# Fitting an antibody to a mixed surface on PilZ

How should a binder grip a surface where oily rings sit beside charged side chains? Rings favor close, dry packing, while charges need water or a polar partner. This site on the pilus assembly protein PilZ from Sphingobium indicum combines both, across a helix and nearby loops.

The target sequence: MRHPAQFRTSTLKEPVMLVDLSSAGCRIETTGIHLAEGQRVVVRPQGFEGLCATVIWSDYGAAGLAFETPLYQPLVDHLCRLSNIAAEMTEIAA

The starting antibody Fv: VH: EVQLVESGGGLVQPGGSLRLSCAASEFTFSSYYMSWVRQAPGKGLEWVSVIFTAGYSLYADSVKGRFTISRDNSKNTLYLQMNSLRAEDTGVYYCARIRGNPIDYWGQGTLVTVSS VL: DIQMTQSPSSLSASVGDRVTITCQASQDISKFLNWYQQKPGKAPKLLIFDATRLQTGVPSRFSASGSGTDFTFTISSLQPEDIATYYCHQSYKSPETFGQGTRLEIK

Folding the sequences together gives this model.
């Protein structure tokens, strides 16, 4: 999946792309932000509320995040369905 | 121990409205997703709605546009506003806490009777 | 929508019997299947979640198995206090859905 999101720490707030989501964690594409392993962060998928996570790894263009408590699976399914609907609407309009 | 206490049920005519409340205690309410599940007399369980911690909500098709789930995290209270009630809405309404994925605690339920 | 079909709809068994209830999903729901017990006049109670995991405080005579579409719930040795209706519940996607229930009676 690819879903626009906002990423937030105590000191920064940036648009990112949520490119992988499961109940255990997610992967984001960044613009070269350095994040510390173990740092607590918030990812807010577009059209939804913030999800609290911890940084597991980070490099120049991406970060892997883990949720302390597994996400509710209907939420994961719902966000995936929203991403599919958006892609279909873009395809039709083009 | 976790406690969920529903109130606000009663007898109402078709087309009427009711507001259900669920008082939560003994846990950090603002950290949990909450749900309403109903049960018609002598029948099975039917999922009604879920609300996320900041208020994003999903609904069963049978209640969309008529029911509104909401929460007040400062008062540890979950609500269900029910409008345009129909006979098929009759049942016991359970307040439900979601932990991880399943419903891990249910309230005692409050009875809603919609009588024509 | 995902339909959940339980079998049997009701059954009667003696104390000490092994009881098996099945639940079939209309599509693959992975492990996101839960089992609840509802005693007469009471609210449901969670017994098993994630298809196989026993909730804290639930007696070990209760167990479950399955993934995907076919799920099984078992009481290894039926006790008098197990008189209830049992429901399966998919928590894979909205709308979440329950099986129609299995009413268990003691003979």
């Amino acid at each position: 999946m690819r879903h626009p999101a906002q990423f937030r720490t105590s000191t920064l707030k940036e648009p990112v792309m949520l490119v992988d989501l499961s109940s255990a964690g997610c992967r984001i594409e960044t613009t070269g932000i350095h994040l510390a392993e173990g740092q607590r962060v918030v990812v807010r998928p577009q059209g939804f509320e913030g999800l609290c996570a911890t940084v597991i790894w980070s490099d120049y263009g991406a970060a892997g995040l883990a949720f302390e408590t597994p996400l509710y699976q209907p939420l994961v399914d719902h966000l995936c369905r929203l991403s599919n609907i958006a892609a279909e609407m873009t395809e039709i309009a083009a | 121990e976790v406690q969920l206490v529903e109130s606000g049920g009663g007898l109402v005519q078709p087309g009427g409205s009711l507001r259900l409340s669920c008082a939560a205690s003994e846990f950090t309410f603002s950290s949990y997703y909450m749900s309403w599940v109903r049960q018609a007399p002598g029948k099975g369980l039917e999922w009604v709605s879920v609300i996320f911690t900041a208020g994003y909500s999903l609904y069963a098709d049978s209640v969309k546009g008529r029911f509104t789930i909401s929460r007040d995290n400062s008062k540890n209270t979950l609500y269900l506003q029910m409008n345009s009630l129909r006979a098929e809405d009759t049942g016991v309404y359970y307040c439900a806490r979601i932990r991880g994925n399943p419903i891990d605690y249910w309230g005692q339920g409050t009875l809603v009777t919609v009588s024509s | 929508d995902i339909q959940m079909t339980q079998s049997p709809s009701s059954l009667s068994a003696s104390v000490g019997d092994r009881v098996t209830i099945t639940c079939q999903a209309s599509q693959d729901i992975s492990k996101f299947l839960n089992w609840y017990q509802q005693k007469p006049g009471k609210a449901p109670k969670l017994l098993i979640f994630d298809a196989t995991r026993l909730q804290t405080g639930v007696p070990s005579r209760f167990s479950a198995s399955g993934s995907g579409t076919d799920f099984t719930f078992t009481i290894s040795s039926l006790q008098p206090e197990d008189i209830a209706t049992y429901y399966c519940h998919q928590s894979y996607k909205s709308p979440e859905t329950f099986g129609q229930g299995t009413r268990l009676e003691i003979k």

Residues are numbered sequentially along each chain. All structures were computed, and every change in binding reflects a model's assessment of the interface rather than a measurement.

At the start, heavy-chain Y33, V50, F52 and I98 and light-chain E96 surrounded target Y72. The heavy chain also reached target F48, E49 and H78, while the light chain met target Q73, P74 and D77. Each candidate was built on the best design so far, the working design, and compared with it.

## Heavy-chain Y56W

The predicted consequence of heavy-chain Y56W was preserved binding. In CDR-H2, tyrosine had rested against target F48 and H78 and hydrogen-bonded to H78. Tryptophan bonded to the target's G47 backbone instead and extended its reach to L79 and L82. The extra coverage may only have offset the lost bond, and tyrosine stayed.

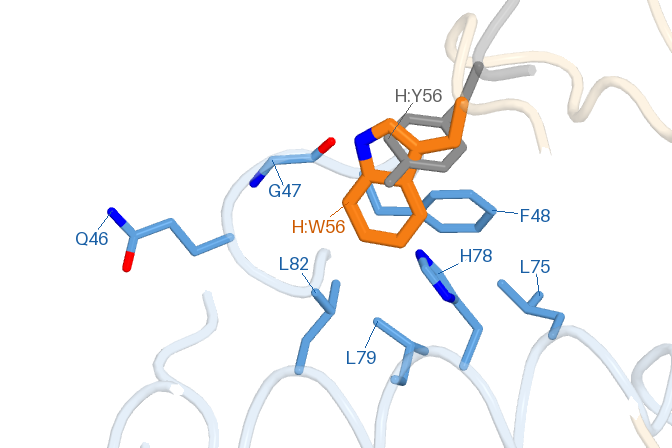
Heavy-chain Y56W near target G47, F48 and H78, with the old side chain gray, the new one orange and target residues blue. Only one of the repeated predictions is pictured each time, with dashes for its possible hydrogen bonds; only those that persist from model to model count as bonds in the text.

## Light-chain S91A/K93V

The light-chain S91A/K93V candidate seemed to match the working design in predicted affinity. In CDR-L3, alanine grazed target Q73 and P74 as serine had, and valine took over lysine's contact with target D77. Lysine had formed no salt bridge, which may explain why its charge seemed dispensable. Neither mutation was kept.

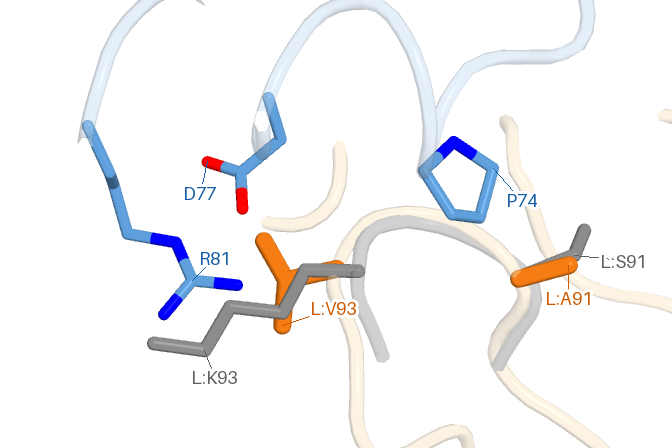
Light-chain S91A/K93V beside target P74, D77 and R81.

## Heavy-chain G55V

For heavy-chain G55V, predicted affinity improved. Glycine had only brushed target E49, and valine made no lasting target contact, so contacts do not explain the gain. Valine allows fewer backbone shapes and may have steadied CDR-H2. It joined the working design.

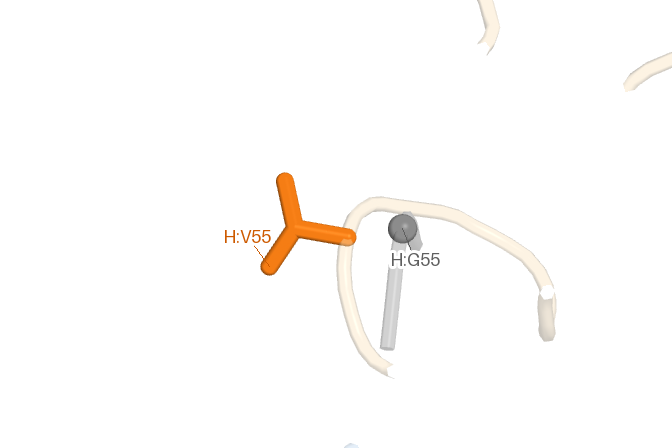
Heavy-chain G55V, with no target residue near enough to draw.

## Heavy-chain F52Y/L58F

After heavy-chain F52Y/L58F, the binder showed a large loss in predicted affinity. F52 had nestled among target F48, Y72 and L75, while L58 leaned on target H78. The candidate could not be placed reliably, leaving its contacts unknown. Either an added hydroxyl or a bulkier ring could have disturbed the fit, and the pair was dropped.

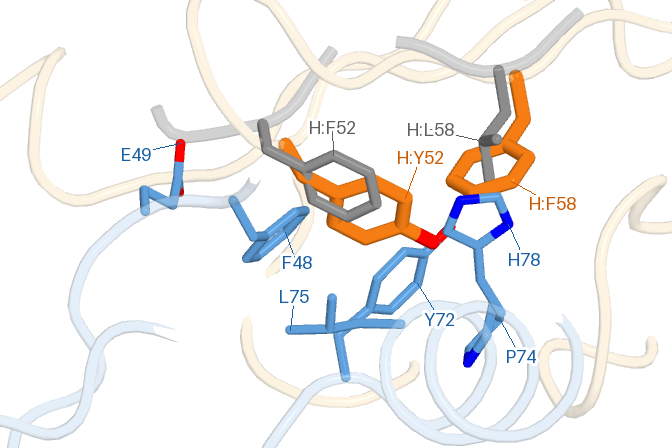
Heavy-chain F52Y/L58F overlaid on the earlier pose, near target F48, Y72, L75 and H78.

## Heavy-chain F52R/I98L

Heavy-chain F52R/I98L marked a steep regression in modelled binding, with no trustworthy pose. Both original residues had touched target Y72. Arginine would bring charge into an oily cluster, while leucine would alter the branching at CDR-H3 position 98. Their effects could not be separated, and both were discarded.

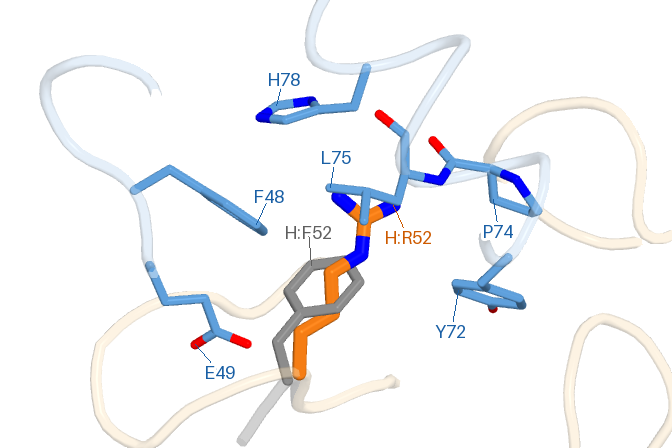
Heavy-chain F52R overlaid on the earlier pose, among target F48, Y72 and L75.

## Heavy-chain Y33F with light-chain F32L

Once heavy-chain Y33F and light-chain F32L were introduced, the candidate became a far weaker predicted binder. Y33 in CDR-H1 had lain against target Y72 and L75, and F32 in CDR-L1 against target Q73. Losing the hydroxyl of one or the flat ring of the other may have mattered, but no dependable pose emerged. Both original residues stayed.

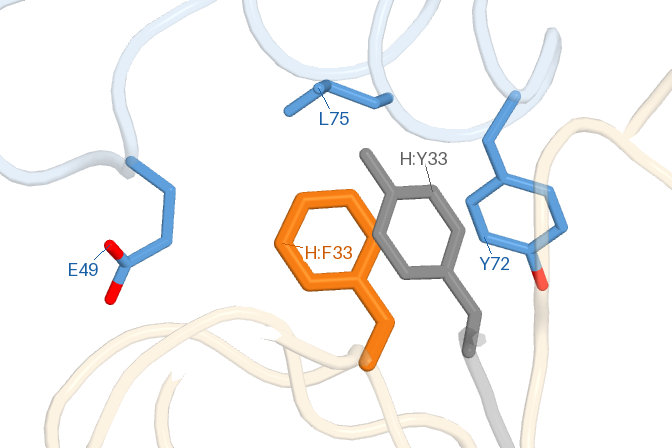
Heavy-chain Y33F near target E49, Y72 and L75.

## Heavy-chain N101S with light-chain S94V

Heavy-chain N101S with light-chain S94V left predicted binding about the same. Serine retained asparagine's hydrogen bond from CDR-H3 to the target's Q73 backbone, so a smaller polar group could apparently do that job. Valine, like the serine it replaced, only skimmed target P74 and R81. The pair was not adopted.

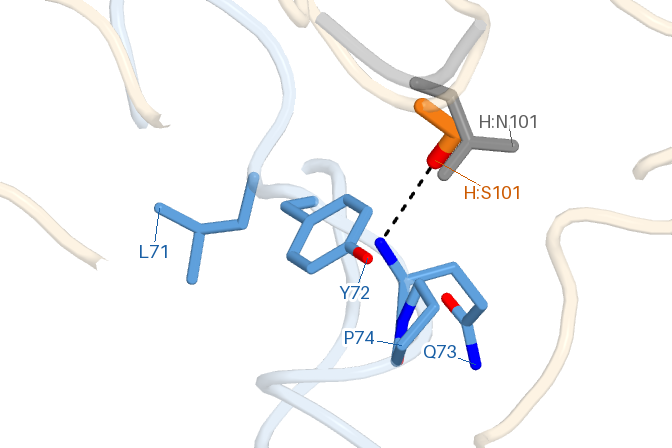
Heavy-chain N101S beside target Y72, Q73 and P74.

## Heavy-chain N101T with light-chain S94R

The predicted affinity of heavy-chain N101T with light-chain S94R was far lower, and its placement was uncertain. Threonine's branch might have hindered the bond to the target's Q73 backbone, or arginine might have been repelled by target R81. Neither idea was tested alone, and the candidate was set aside.

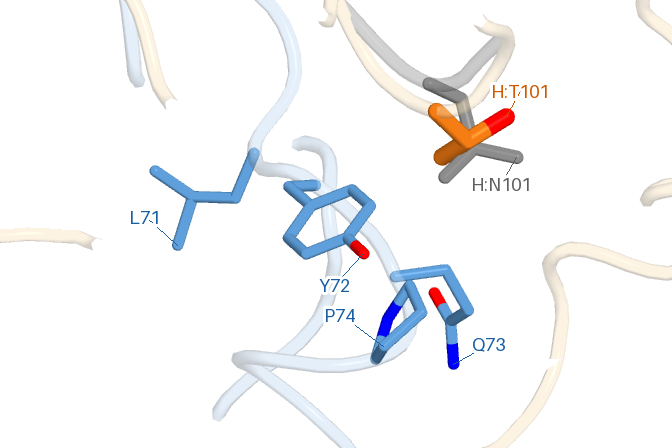
Heavy-chain N101T overlaid on the earlier pose, near target Y72, Q73 and P74.

## Heavy-chain A54T

For heavy-chain A54T, computed affinity rose. In the working design, alanine made only glancing contact with target E49, and threonine did the same. The contacts gave no explanation, though a small polar, branched residue may suit this stretch of CDR-H2 beside an acid. T54 was carried forward.

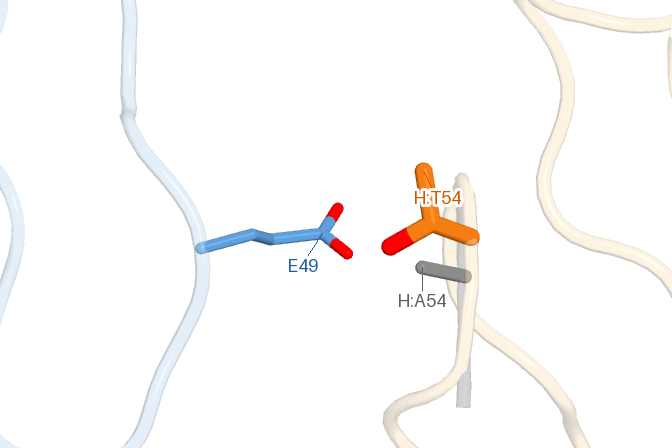
Heavy-chain A54T beside target E49.

## Heavy-chain F52Y

After heavy-chain F52Y alone, predicted affinity fell sharply and no reliable pose remained. This isolated one half of the earlier F52Y/L58F pair. The space among target F48, Y72 and L75 probably offered a hydroxyl neither room nor a partner, consistent with the loss when arginine was tried there. Phenylalanine stayed.

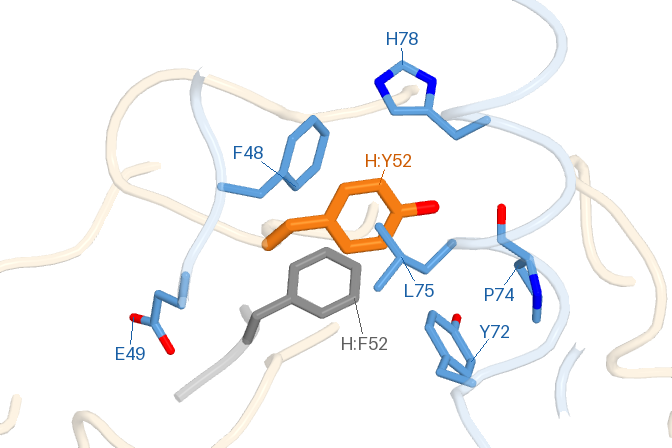
Heavy-chain F52Y among target F48, Y72 and L75.

## Light-chain F32Y/K93R

Light-chain F32Y/K93R was an improvement in predicted binding. Tyrosine kept the ring contact with target Q73 and added hydrogen bonds to target S23 and Q73. Arginine formed the salt bridge with target D77 that lysine had lacked, although it also lay against the like-charged target R81. Either mutation or both could have supplied the gain, and both entered the working design.

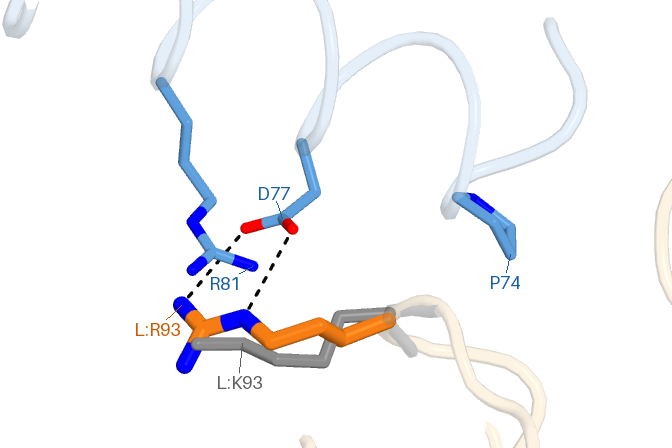
Light-chain K93R beside target P74, D77 and R81.

## Heavy-chain V55G

Once heavy-chain V55G restored glycine, the candidate became a weaker predicted binder. Neither residue held a steady target contact, but the neighbors shifted: heavy-chain T53 no longer nestled against target E49, while heavy-chain Y33 and T54 gained contact with it. This suggested an indirect role in shaping the loop, and valine was retained.

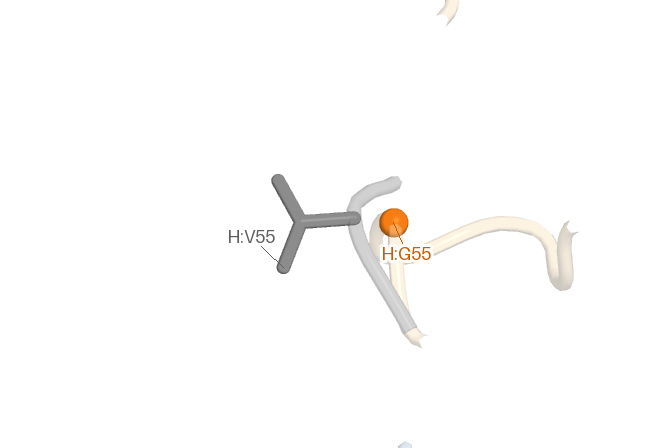
Heavy-chain V55G, with no target residue close enough to show.

## Light-chain Y92N

The modelled consequence of light-chain Y92N was essentially unchanged binding. Tyrosine had lain against target Q73, whereas asparagine hydrogen-bonded to it. Glutamine offers both a surface for a ring and a polar amide, which may have made the trade even. Tyrosine remained.

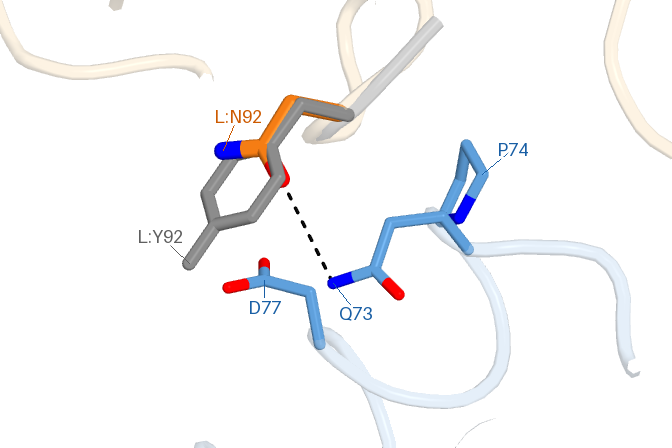
Light-chain Y92N near target Q73, P74 and D77.

## Heavy-chain L58T

The heavy-chain L58T candidate appeared to have much lower predicted affinity. Leucine had pressed against target H78, which the shorter threonine scarcely reached. Heavy-chain Y56 also lost its hydrogen bond to H78, and heavy-chain T53 lost its backbone bond and packing with target E49. Leucine probably helped seat the whole loop, and it was kept.

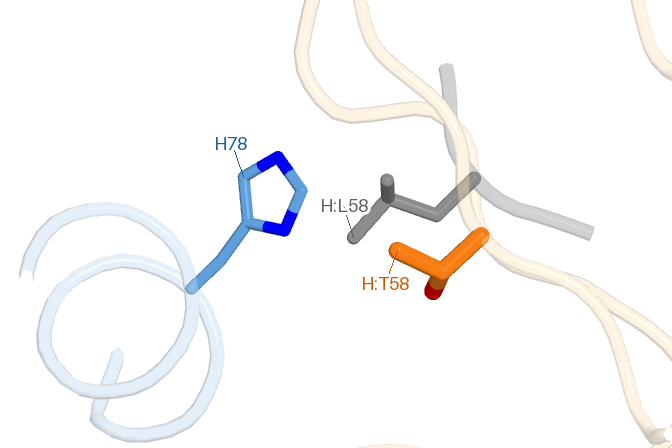
Heavy-chain L58T beside target H78.

## Light-chain S94A

For light-chain S94A, predicted affinity held steady. Serine had lightly touched target P74 and R81, and alanine brushed only P74. As with the earlier valine, the hydroxyl seemed unnecessary at this edge of the interface. The working design did not change.

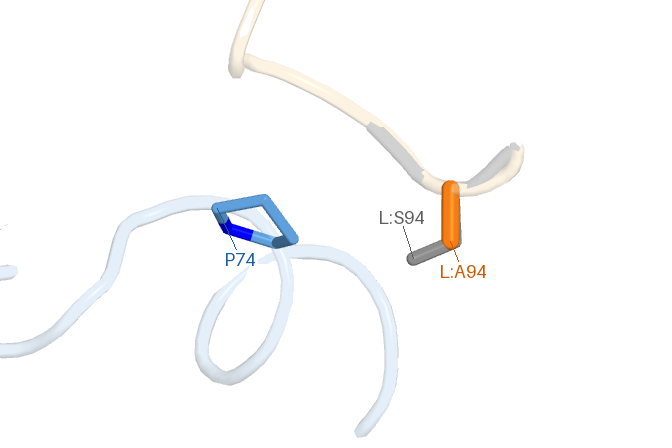
Light-chain S94A beside target P74.

## Heavy-chain Y56K

After heavy-chain Y56K, the binder showed a large drop in computed affinity. Tyrosine had covered target G47, F48 and H78 and hydrogen-bonded to H78, but lysine reached only F48. New contacts between heavy-chain Y33 and target E49 evidently did not compensate. Since tryptophan had been tolerated, a broad aromatic face probably mattered most, and lysine was rejected.

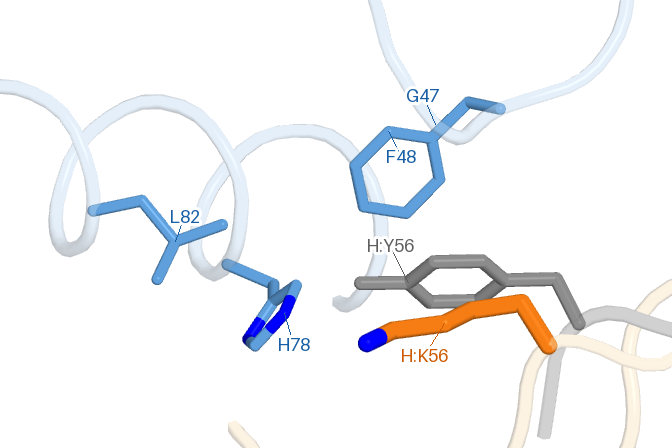
Heavy-chain Y56K near target G47, F48 and H78.

## What this target wants

The best design carried heavy-chain A54T/G55V and light-chain F32Y/K93R. Its predicted binding was far better than that of the starting design, with moderate confidence in the modelled interface.

The final sequence: VH: EVQLVESGGGLVQPGGSLRLSCAASEFTFSSYYMSWVRQAPGKGLEWVSVIFTTVYSLYADSVKGRFTISRDNSKNTLYLQMNSLRAEDTGVYYCARIRGNPIDYWGQGTLVTVSS VL: DIQMTQSPSSLSASVGDRVTITCQASQDISKYLNWYQQKPGKAPKLLIFDATRLQTGVPSRFSASGSGTDFTFTISSLQPEDIATYYCHQSYRSPETFGQGTRLEIK

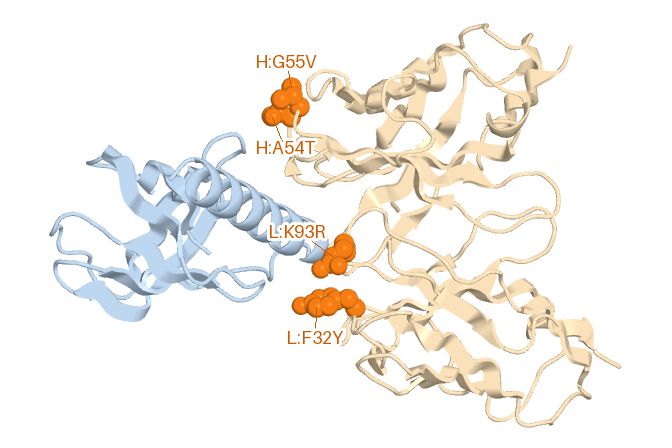
The final complex, with the target pale blue, the binder pale orange and side chains that differ from the start as orange spheres.

The predictions favor a hydrophobic center. Heavy-chain F52 sat among target F48, Y72 and L75, with heavy-chain Y33, V50 and I98 and light-chain E96 completing the surround of Y72. Beside target H78, they favor an aromatic ring at heavy-chain 56 and leucine at 58. Heavy-chain T53 supplied hydrogen bonds to target E49, and the branched T54 and V55 next to it helped despite little direct contact.

Along the target's helix, they favor polar partners: asparagine or serine at heavy-chain 101 for the Q73 backbone, and the combination of light-chain Y32 for target S23 and Q73 with light-chain R93 for target D77. Light-chain 92 accepted a ring or an amide, and light-chain 94 accepted small neutral residues.

The clearest things to avoid are tyrosine at heavy-chain 52, glycine at 55, lysine at 56 and threonine at 58. Arginine at heavy-chain 52 or light-chain 94 also looks risky, though each was tried only alongside another mutation.